# Mutating a nanobody against a ParE-like toxin domain

The target is a type II toxin-antitoxin system ParE-like toxin domain-containing protein from Candidatus Gottesmanbacteria.

Target sequence: MYSIQFTNASLRIFKKLPKDVQDQIKKRVVILKDNPLSGEQLKGVFHKFRSLHLSLNGVSYRVIYQVLPKVNTVIIFLADKRENIYKRLETQIS

Starting nanobody, numbered sequentially: QVQLVESGGGLVQAGGSLRLSCAASGSISSAIYVGWYRQAPGKQRELVAAIFSSGSTKYADSVKGRFTLSRDNAKNTVYLQMNSLKPEDTAVYYCNVYSSRDYWGQGTQVTVSS

This is the structural model for those sequences.
């Protein structure tokens, strides 16, 4: 069973989301404890990341994460609206 | 380009203590996790302890209650306090820092005699 950790940067962004979105994201990431590979693998330079998808109130969100088997941990790198994902991800990773 | 240098290894009698240090050439404050692995002769390298940026820690079951991991971000240094050492703890201990990739030290030998 995997542990879930946010990076400091992803936590700051996550905390700015509406509270109901925060709660729904928390529920979705719990699935990763037992099924860390359930998210869709990203393409190209981001291939080490996976994405969970959810929609709430007509808005699409993504949770970008990496599975680190060596420490039995899933790291959440970003949880945000879909349209913000790749720009923010490049900033945090690079 | 982070370089890691371990120190503090050596020979100690069972029941004794050692403190390992890992000095990083650059900042470790943004690392996803830092920690220690060990490899005994004829065995696979195994996780000993890790500390995440959140401050959360993980320990191998075999060392829980005996080993304590800490970090000093100002000194770019990771420590492993090893108490109540057993012959089974004999191994080469490697410092590890993960951010966008793994960085490894060269290792320090710990030998626990009965």
């Amino acid at each position: 069973m995997y542990s879930i950790q946010f990076t400091n940067a992803s936590l700051r962004i996550f905390k700015k989301l509406p509270k109901d979105v925060q709660d729904q994201i928390k529920k979705r990431v719990v699935i990763l404890k037992d099924n860390p590979l359930s998210g869709e693998q990203l393409k190209g330079v981001f291939h080490k990341f996976r994405s969970l998808h959810l929609s709430l109130n007509g808005v699409s969100y993504r949770v970008i994460y990496q599975v680190l088997p060596k420490v039995n941990t899933v790291i959440i790198f970003l949880a945000d609206k879909r349209e913000n994902i790749y720009k923010r991800l490049e900033t945090q990773i690079s | 380009q982070v370089q890691l240098v371990e120190s503090g290894g050596g020979l100690v009698q069972a029941g004794g203590s050692l403190r390992l240090s890992c000095a990083a050439s650059g900042s470790i404050s943004s690392a996803i996790y830092v920690g220690w692995y060990r490899q005994a002769p004829g065995k696979q390298r195994e996780l000993v302890a890790a500390i995440f940026s959140s401050g959360s820690t993980k320990y191998a079951d075999s060392v829980k209650g005996r080993f304590t991991l800490s970090r000093d971000n100002a000194k770019n240094t990771v420590y492993l306090q090893m108490n109540s050492l057993k012959p089974e703890d004999t191994a080469v201990y490697y410092c590890n820092v993960y951010s966008s990739r793994d960085y490894w030290g060269q290792g320090t030998q710990v030998t626990v005699s009965s």

All structures and effects on binding described here are computational predictions, not measurements.

## Step 1: Ile32Leu, Ser56Glu and Lys58Thr

These mutations underperform badly in silico against the starting design, the first parent sequence. In the parent, Ile32 in CDR1 rests against target Ile75 and Phe77. In CDR2, Ser56 hydrogen-bonds to target Gln5, and Lys58 to target Ser3 and the Asn72 backbone. The variant cannot be placed reliably, so its contacts are unknown.

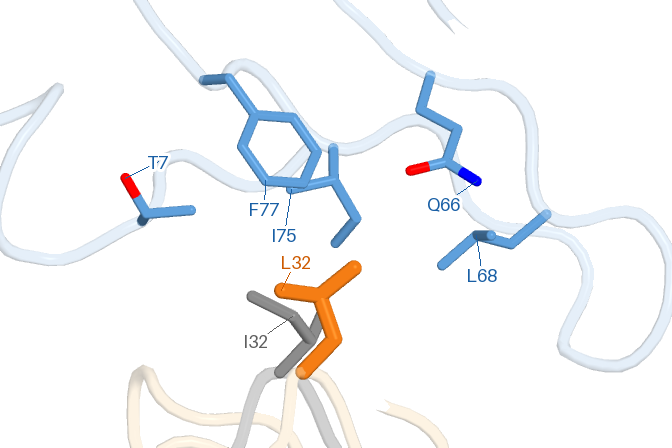
Ile32Leu near target Ile75 and Phe77, with the old side chain gray, the new one orange and target residues blue. Dashes in these pictures mark polar contacts in a single prediction; the text counts only contacts that most of the models share.

## Step 2: Ser53Leu and Ser100Trp

This pair falls far below the parent in silico. Ser53 in CDR2 only grazes target Phe6, Thr7 and Asn8, while Ser100 in CDR3 makes a backbone hydrogen bond to target Lys48. Either larger side chain might crowd the interface, but no dependable pose emerges to test that.

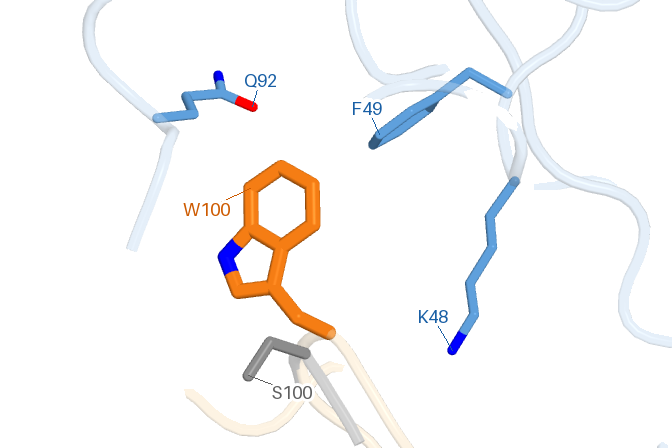
Ser100Trp near target Lys48 and Phe49.

## Step 3: Ser54Phe and Ser56Arg

Together, these CDR2 mutations greatly underperform in silico. Both serines hydrogen-bond to target Gln5. Phenylalanine has no polar group to do so, and arginine is much longer, which may matter, although the variant's position is too uncertain to tell.

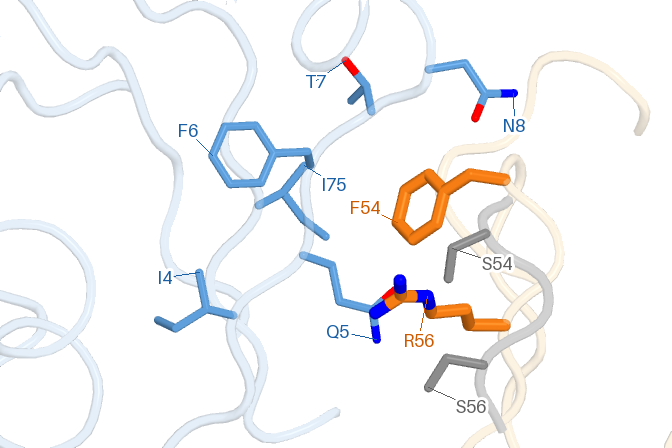
Ser54Phe and Ser56Arg around target Gln5.

## Step 4: Ser54Leu and Tyr98Pro

The variant roughly matches the parent in silico and is not retained. Leu54 trades the bond to target Gln5 for packing against Thr7 and Asn8. In CDR3, Tyr98 hydrogen-bonds to target Gln66 and leans on Leu68, whereas proline makes no lasting contact.

The nanobody also shifts: its Tyr33 now bonds to target Gln66, and its Glu46 forms a salt bridge with target Lys70. These gains may offset the losses, which include packing against target Val71.

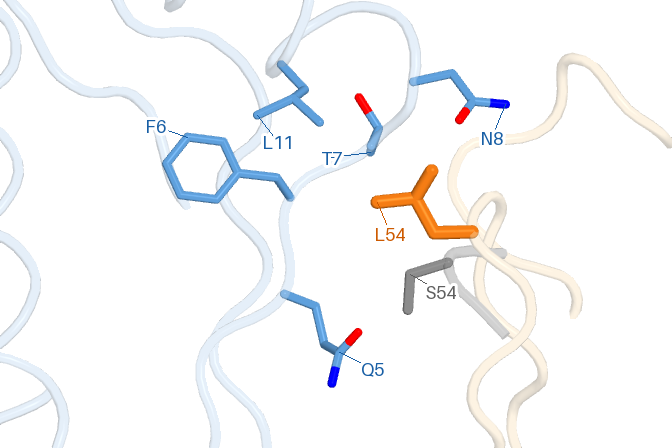
Ser54Leu beside target Gln5, Thr7 and Asn8.

## Step 5: Lys58Thr and Tyr98Lys

In silico, this combination underperforms the parent. Thr58, probably too short for lysine's bonds to target Ser3 and Asn72, merely brushes Val71. Lys98 loses tyrosine's bond to target Gln66 and scarcely meets Leu68. The salt bridge from binder Asp102 to target Lys70 also disappears.

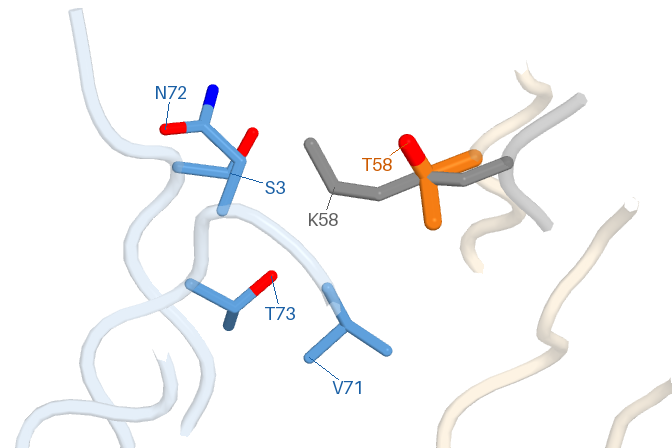
Lys58Thr near target Ser3, Val71 and Asn72.

## Step 6: Lys58Glu and Tyr98Arg

Changing the same positions this way underperforms severely in silico. Glutamate cannot donate hydrogen bonds as Lys58 does to the target backbone, and arginine lacks the ring Tyr98 lays against target Leu68. Without a trustworthy pose, both explanations remain conjecture.

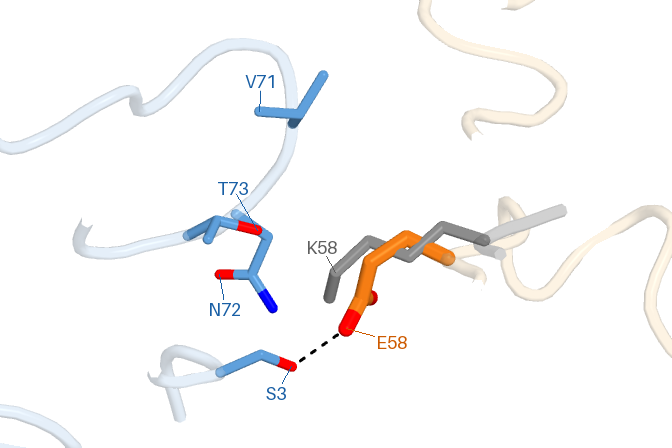
Lys58Glu near target Ser3 and Asn72.

## Step 7: Ser53Gly, Ser54Thr and Ser100Leu

These mutations far outperform the parent in silico, and the variant becomes the parent sequence. Gly53 makes a backbone hydrogen bond to target Asn8, and Thr54 preserves the bond to Gln5. Leu100 keeps the backbone bond to target Lys48 while nestling against Phe49, Phe77 and Ile93, a hydrophobic patch that serine left unused.

Elsewhere, framework Tyr37 bonds to the target's Lys70 backbone, and binder Lys58 adds a bond to target Thr73. Covering the patch plausibly helps, but no mutation is tested alone.

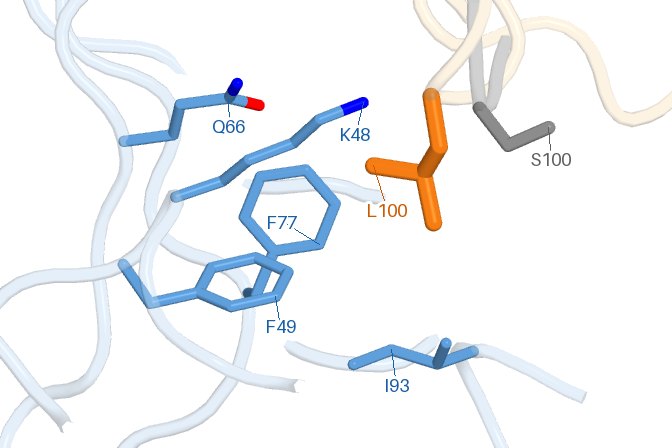
Ser100Leu among target Lys48, Phe49, Phe77 and Ile93.

## Step 8: Tyr33Ile, Ser56Thr and Lys58Asn

Against the new parent, this set underperforms heavily in silico. Tyr33 in CDR1 spans target Leu68 and Val71, but isoleucine reaches only Val71. Asn58 retains lysine's bond to the target's Val71 backbone and loses those to Ser3, Asn72 and Thr73. Thr56 still bonds to target Gln5, so shortening the other side chains seems the likelier cost.

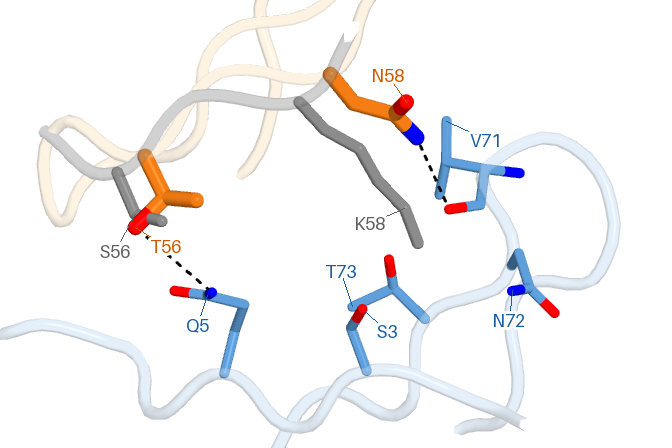
Lys58Asn and Ser56Thr near target Ser3, Gln5, Val71 and Asn72.

## Step 9: Gly53Asp and Asp102Arg

The pair outperforms the parent in silico and is carried forward. Asp53 keeps glycine's backbone bond to target Asn8, adds a bond to that residue's backbone, and fits against Thr7 and Asn8. This closer fit may outweigh the salt bridge lost in CDR3, where Arg102 simply lies against target Lys70. Binder Thr54 meanwhile releases target Gln5 and settles against Thr7.

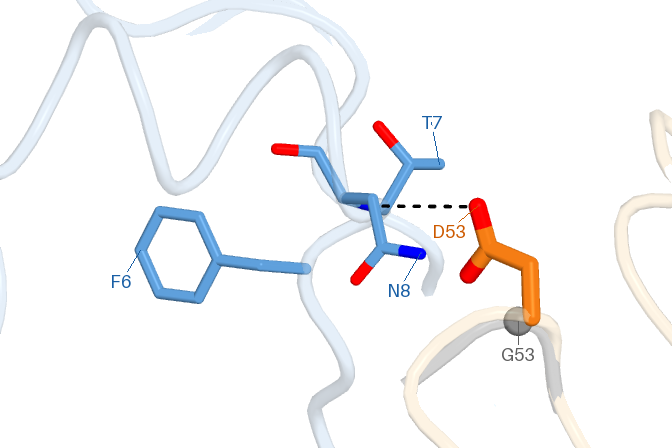
Gly53Asp beside target Thr7 and Asn8.

## Step 10: Ile32Trp, Tyr33Met and Thr54Asn

These changes underperform by a wide margin in silico. They alter the parent's packing against target Ile75 and Phe77 (Ile32), Leu68 and Val71 (Tyr33), and Thr7 and Asn8 (Thr54). No reliable complex is predicted, so the cause is unresolved.

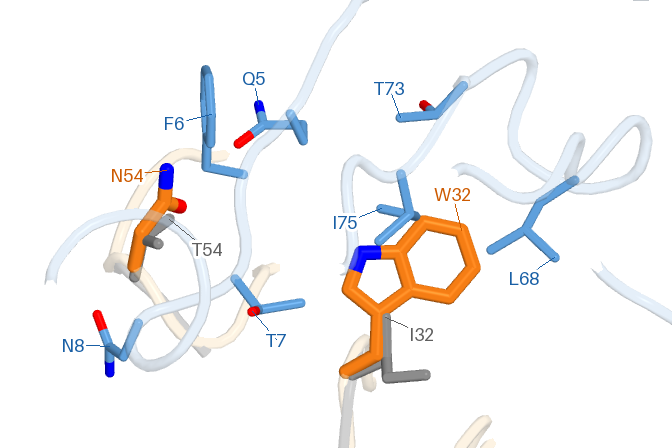
Ile32Trp and Thr54Asn, overlaid on the parent's pose, near target Thr7, Asn8 and Ile75.

## Step 11: Ile32Val and Tyr33Ile

This CDR1 pair greatly underperforms in silico. Val32 retains isoleucine's contacts with target Ile75 and Phe77 and adds Thr7, whereas Ile33 only skims Leu68, Val71 and Ile75. Binder Tyr37 also loses its bond to the target's Lys70 backbone. Taken with step 8, this suggests that isoleucine cannot replace the broad ring of Tyr33.

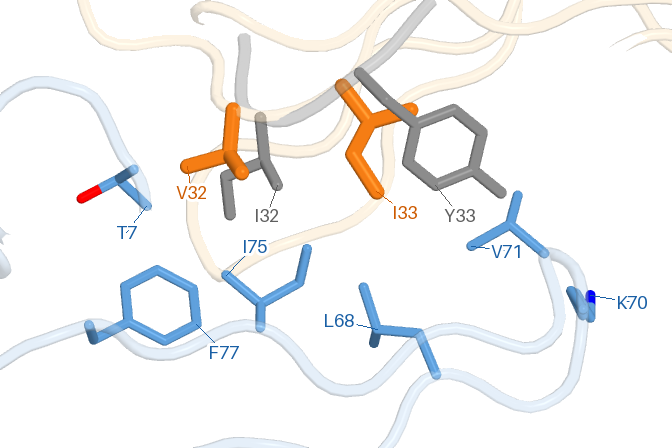
Ile32Val and Tyr33Ile near target Leu68, Val71, Ile75 and Phe77.

## Step 12: Thr54Ile and Tyr98Arg

In silico, the variant underperforms the parent substantially. Ile54 makes only glancing contact where threonine sat against target Thr7 and Asn8. Arg98 hardly engages target Gln66 and Leu68, losing tyrosine's hydrogen bond. Binder Tyr37 also leaves target Lys70, and binder Leu100 leaves target Phe77, suggesting a wider loosening.

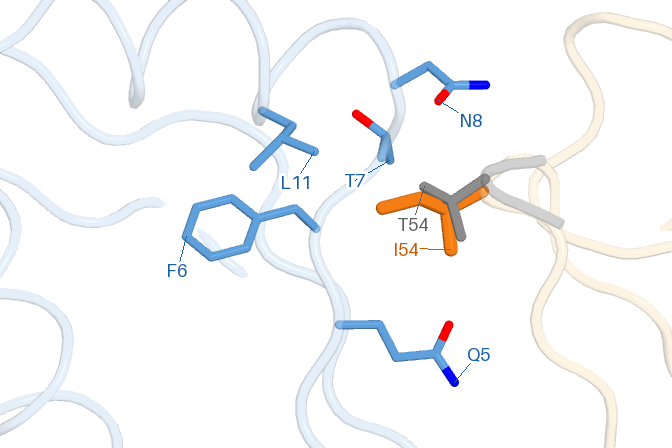
Thr54Ile near target Gln5, Thr7 and Asn8.

## Step 13: Asp53Ser and Thr54Ser

Restoring the original serines underperforms sharply in silico. Ser53 loses aspartate's bonds to target Asn8 and barely reaches the surface. Ser54 bonds to target Gln5 but gives up threonine's packing against Thr7 and Asn8, while binder Tyr37 detaches from target Lys70. With Leu100 still present, the result implies that this CDR2 pair matters in its own right.

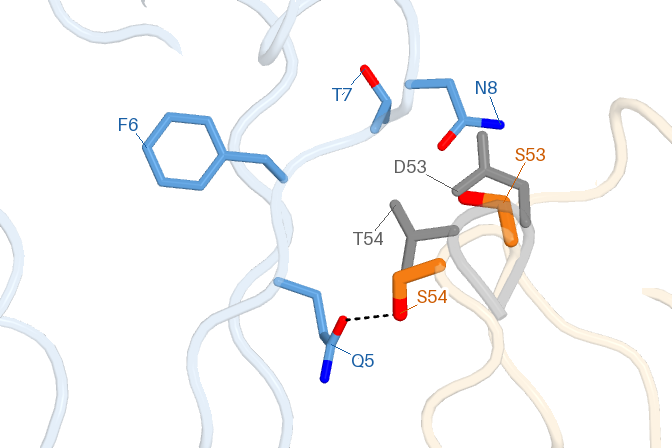
Asp53Ser and Thr54Ser beside target Gln5, Thr7 and Asn8.

## Step 14: Asp53Leu and Lys58Arg

Here the mutations underperform drastically in silico and yield no credible pose. Leucine lacks the carboxylate that Asp53 offers the target's Asn8 backbone. Arginine preserves the charge of Lys58, but its broader tip may not suit the site around target Ser3 and Thr73. Neither effect is isolated.

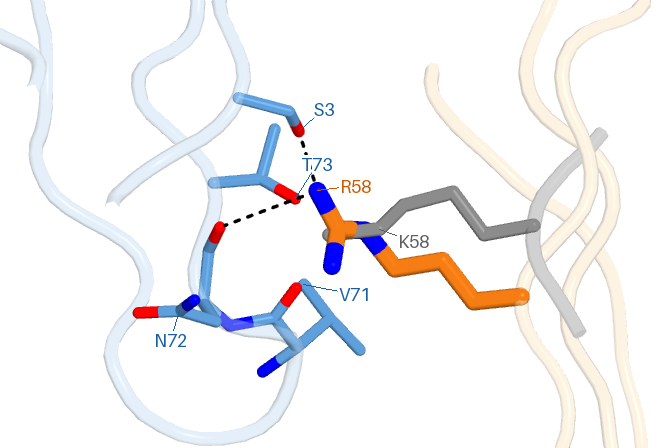
Lys58Arg near target Ser3, Val71, Asn72 and Thr73.

## Step 15: Val34Thr and Ser56Asp

This variant outperforms the parent in silico and replaces it. Position 34 in CDR1 makes no persistent target contact as either residue. Asp56 keeps serine's hydrogen bond to target Gln5 and also presses against it. Binder Thr54 regains its bond to that glutamine, although binder Phe52 loses target Val71. Closer engagement of Gln5 may explain the gain, but an indirect effect of Thr34 remains possible.

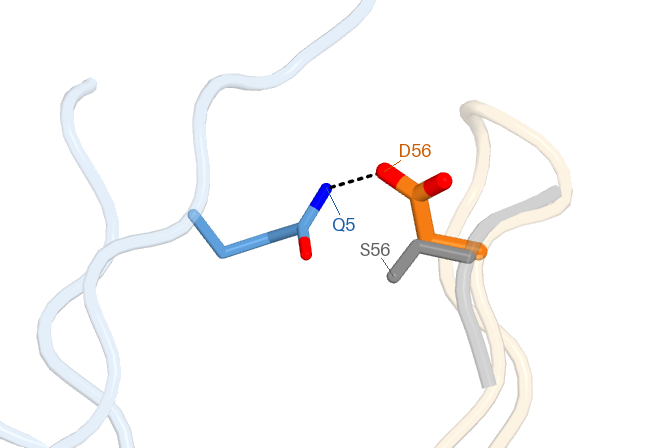
Ser56Asp beside target Gln5.

## Step 16: Ile32Leu and Tyr98Gln

These mutations strongly underperform in silico, leaving the parent unchanged. Leu32 keeps target Phe77 but loses Ile75, perhaps because it branches differently from isoleucine. Gln98 holds neither of tyrosine's partners, target Gln66 and Leu68, and binder Leu100 slips off target Phe77.

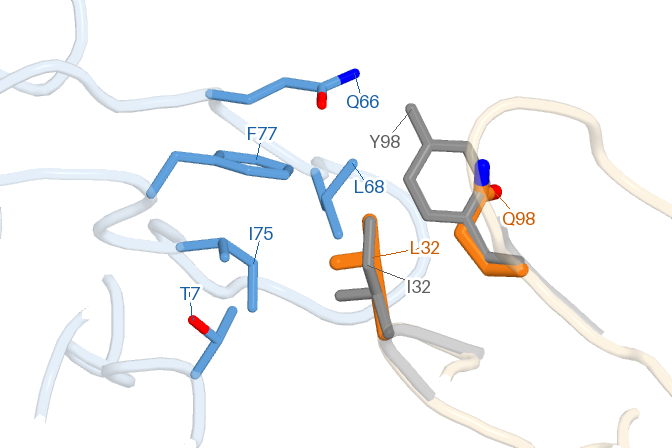
Ile32Leu and Tyr98Gln near target Gln66, Leu68, Ile75 and Phe77.

## The resulting design

The best design comes from step 15. It carries Val34Thr, Ser53Asp, Ser54Thr, Ser56Asp, Ser100Leu and Asp102Arg, has a confidently predicted interface, and far outperforms the starting nanobody in silico.

Final sequence: QVQLVESGGGLVQAGGSLRLSCAASGSISSAIYTGWYRQAPGKQRELVAAIFDTGDTKYADSVKGRFTLSRDNAKNTVYLQMNSLKPEDTAVYYCNVYSLRRYWGQGTQVTVSS

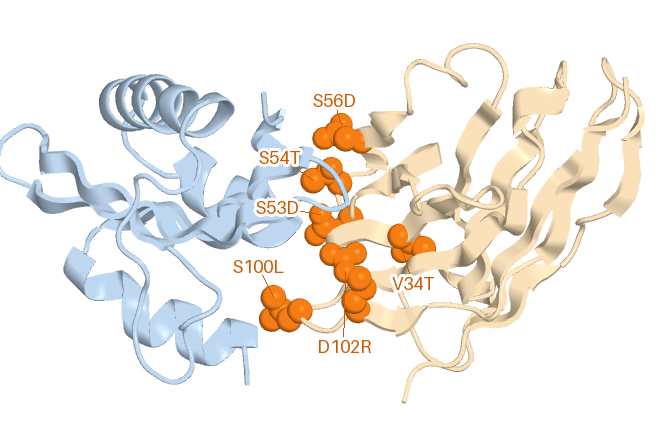
The final complex, with the target pale blue, the binder pale orange and side chains that differ from the start as orange spheres.

## What the target wants from a binder

The predictions favor hydrophobic coverage of the target's strands and nearby loops: binder Ile32 against Ile75 and Phe77, Tyr33 against Leu68 and Val71, Phe52 against Gln5, Thr73 and Ile75, and Leu100 against Phe49 and Phe77. Binder Tyr98 and Tyr37 combine packing with hydrogen bonds, to target Gln66 and the Lys70 backbone respectively.

Along target Gln5, Thr7 and Asn8, they favor the compact polar binder residues Asp53, Thr54 and Asp56. Binder position 58 appears to need lysine, whose long, flexible side chain reaches target Ser3, Thr73 and the backbone of Val71 and Asn72. The salt bridge from binder position 102 seems dispensable.

On the binder, the predictions discourage replacing Ile32, Tyr33 or Lys58, and placing leucine at 53, phenylalanine at 54, arginine at 56 or tryptophan at 100. Losing Tyr98 is tolerated only alongside Ser54Leu, in a shifted pose. Because every step combines mutations, these preferences are inferences about individual residues.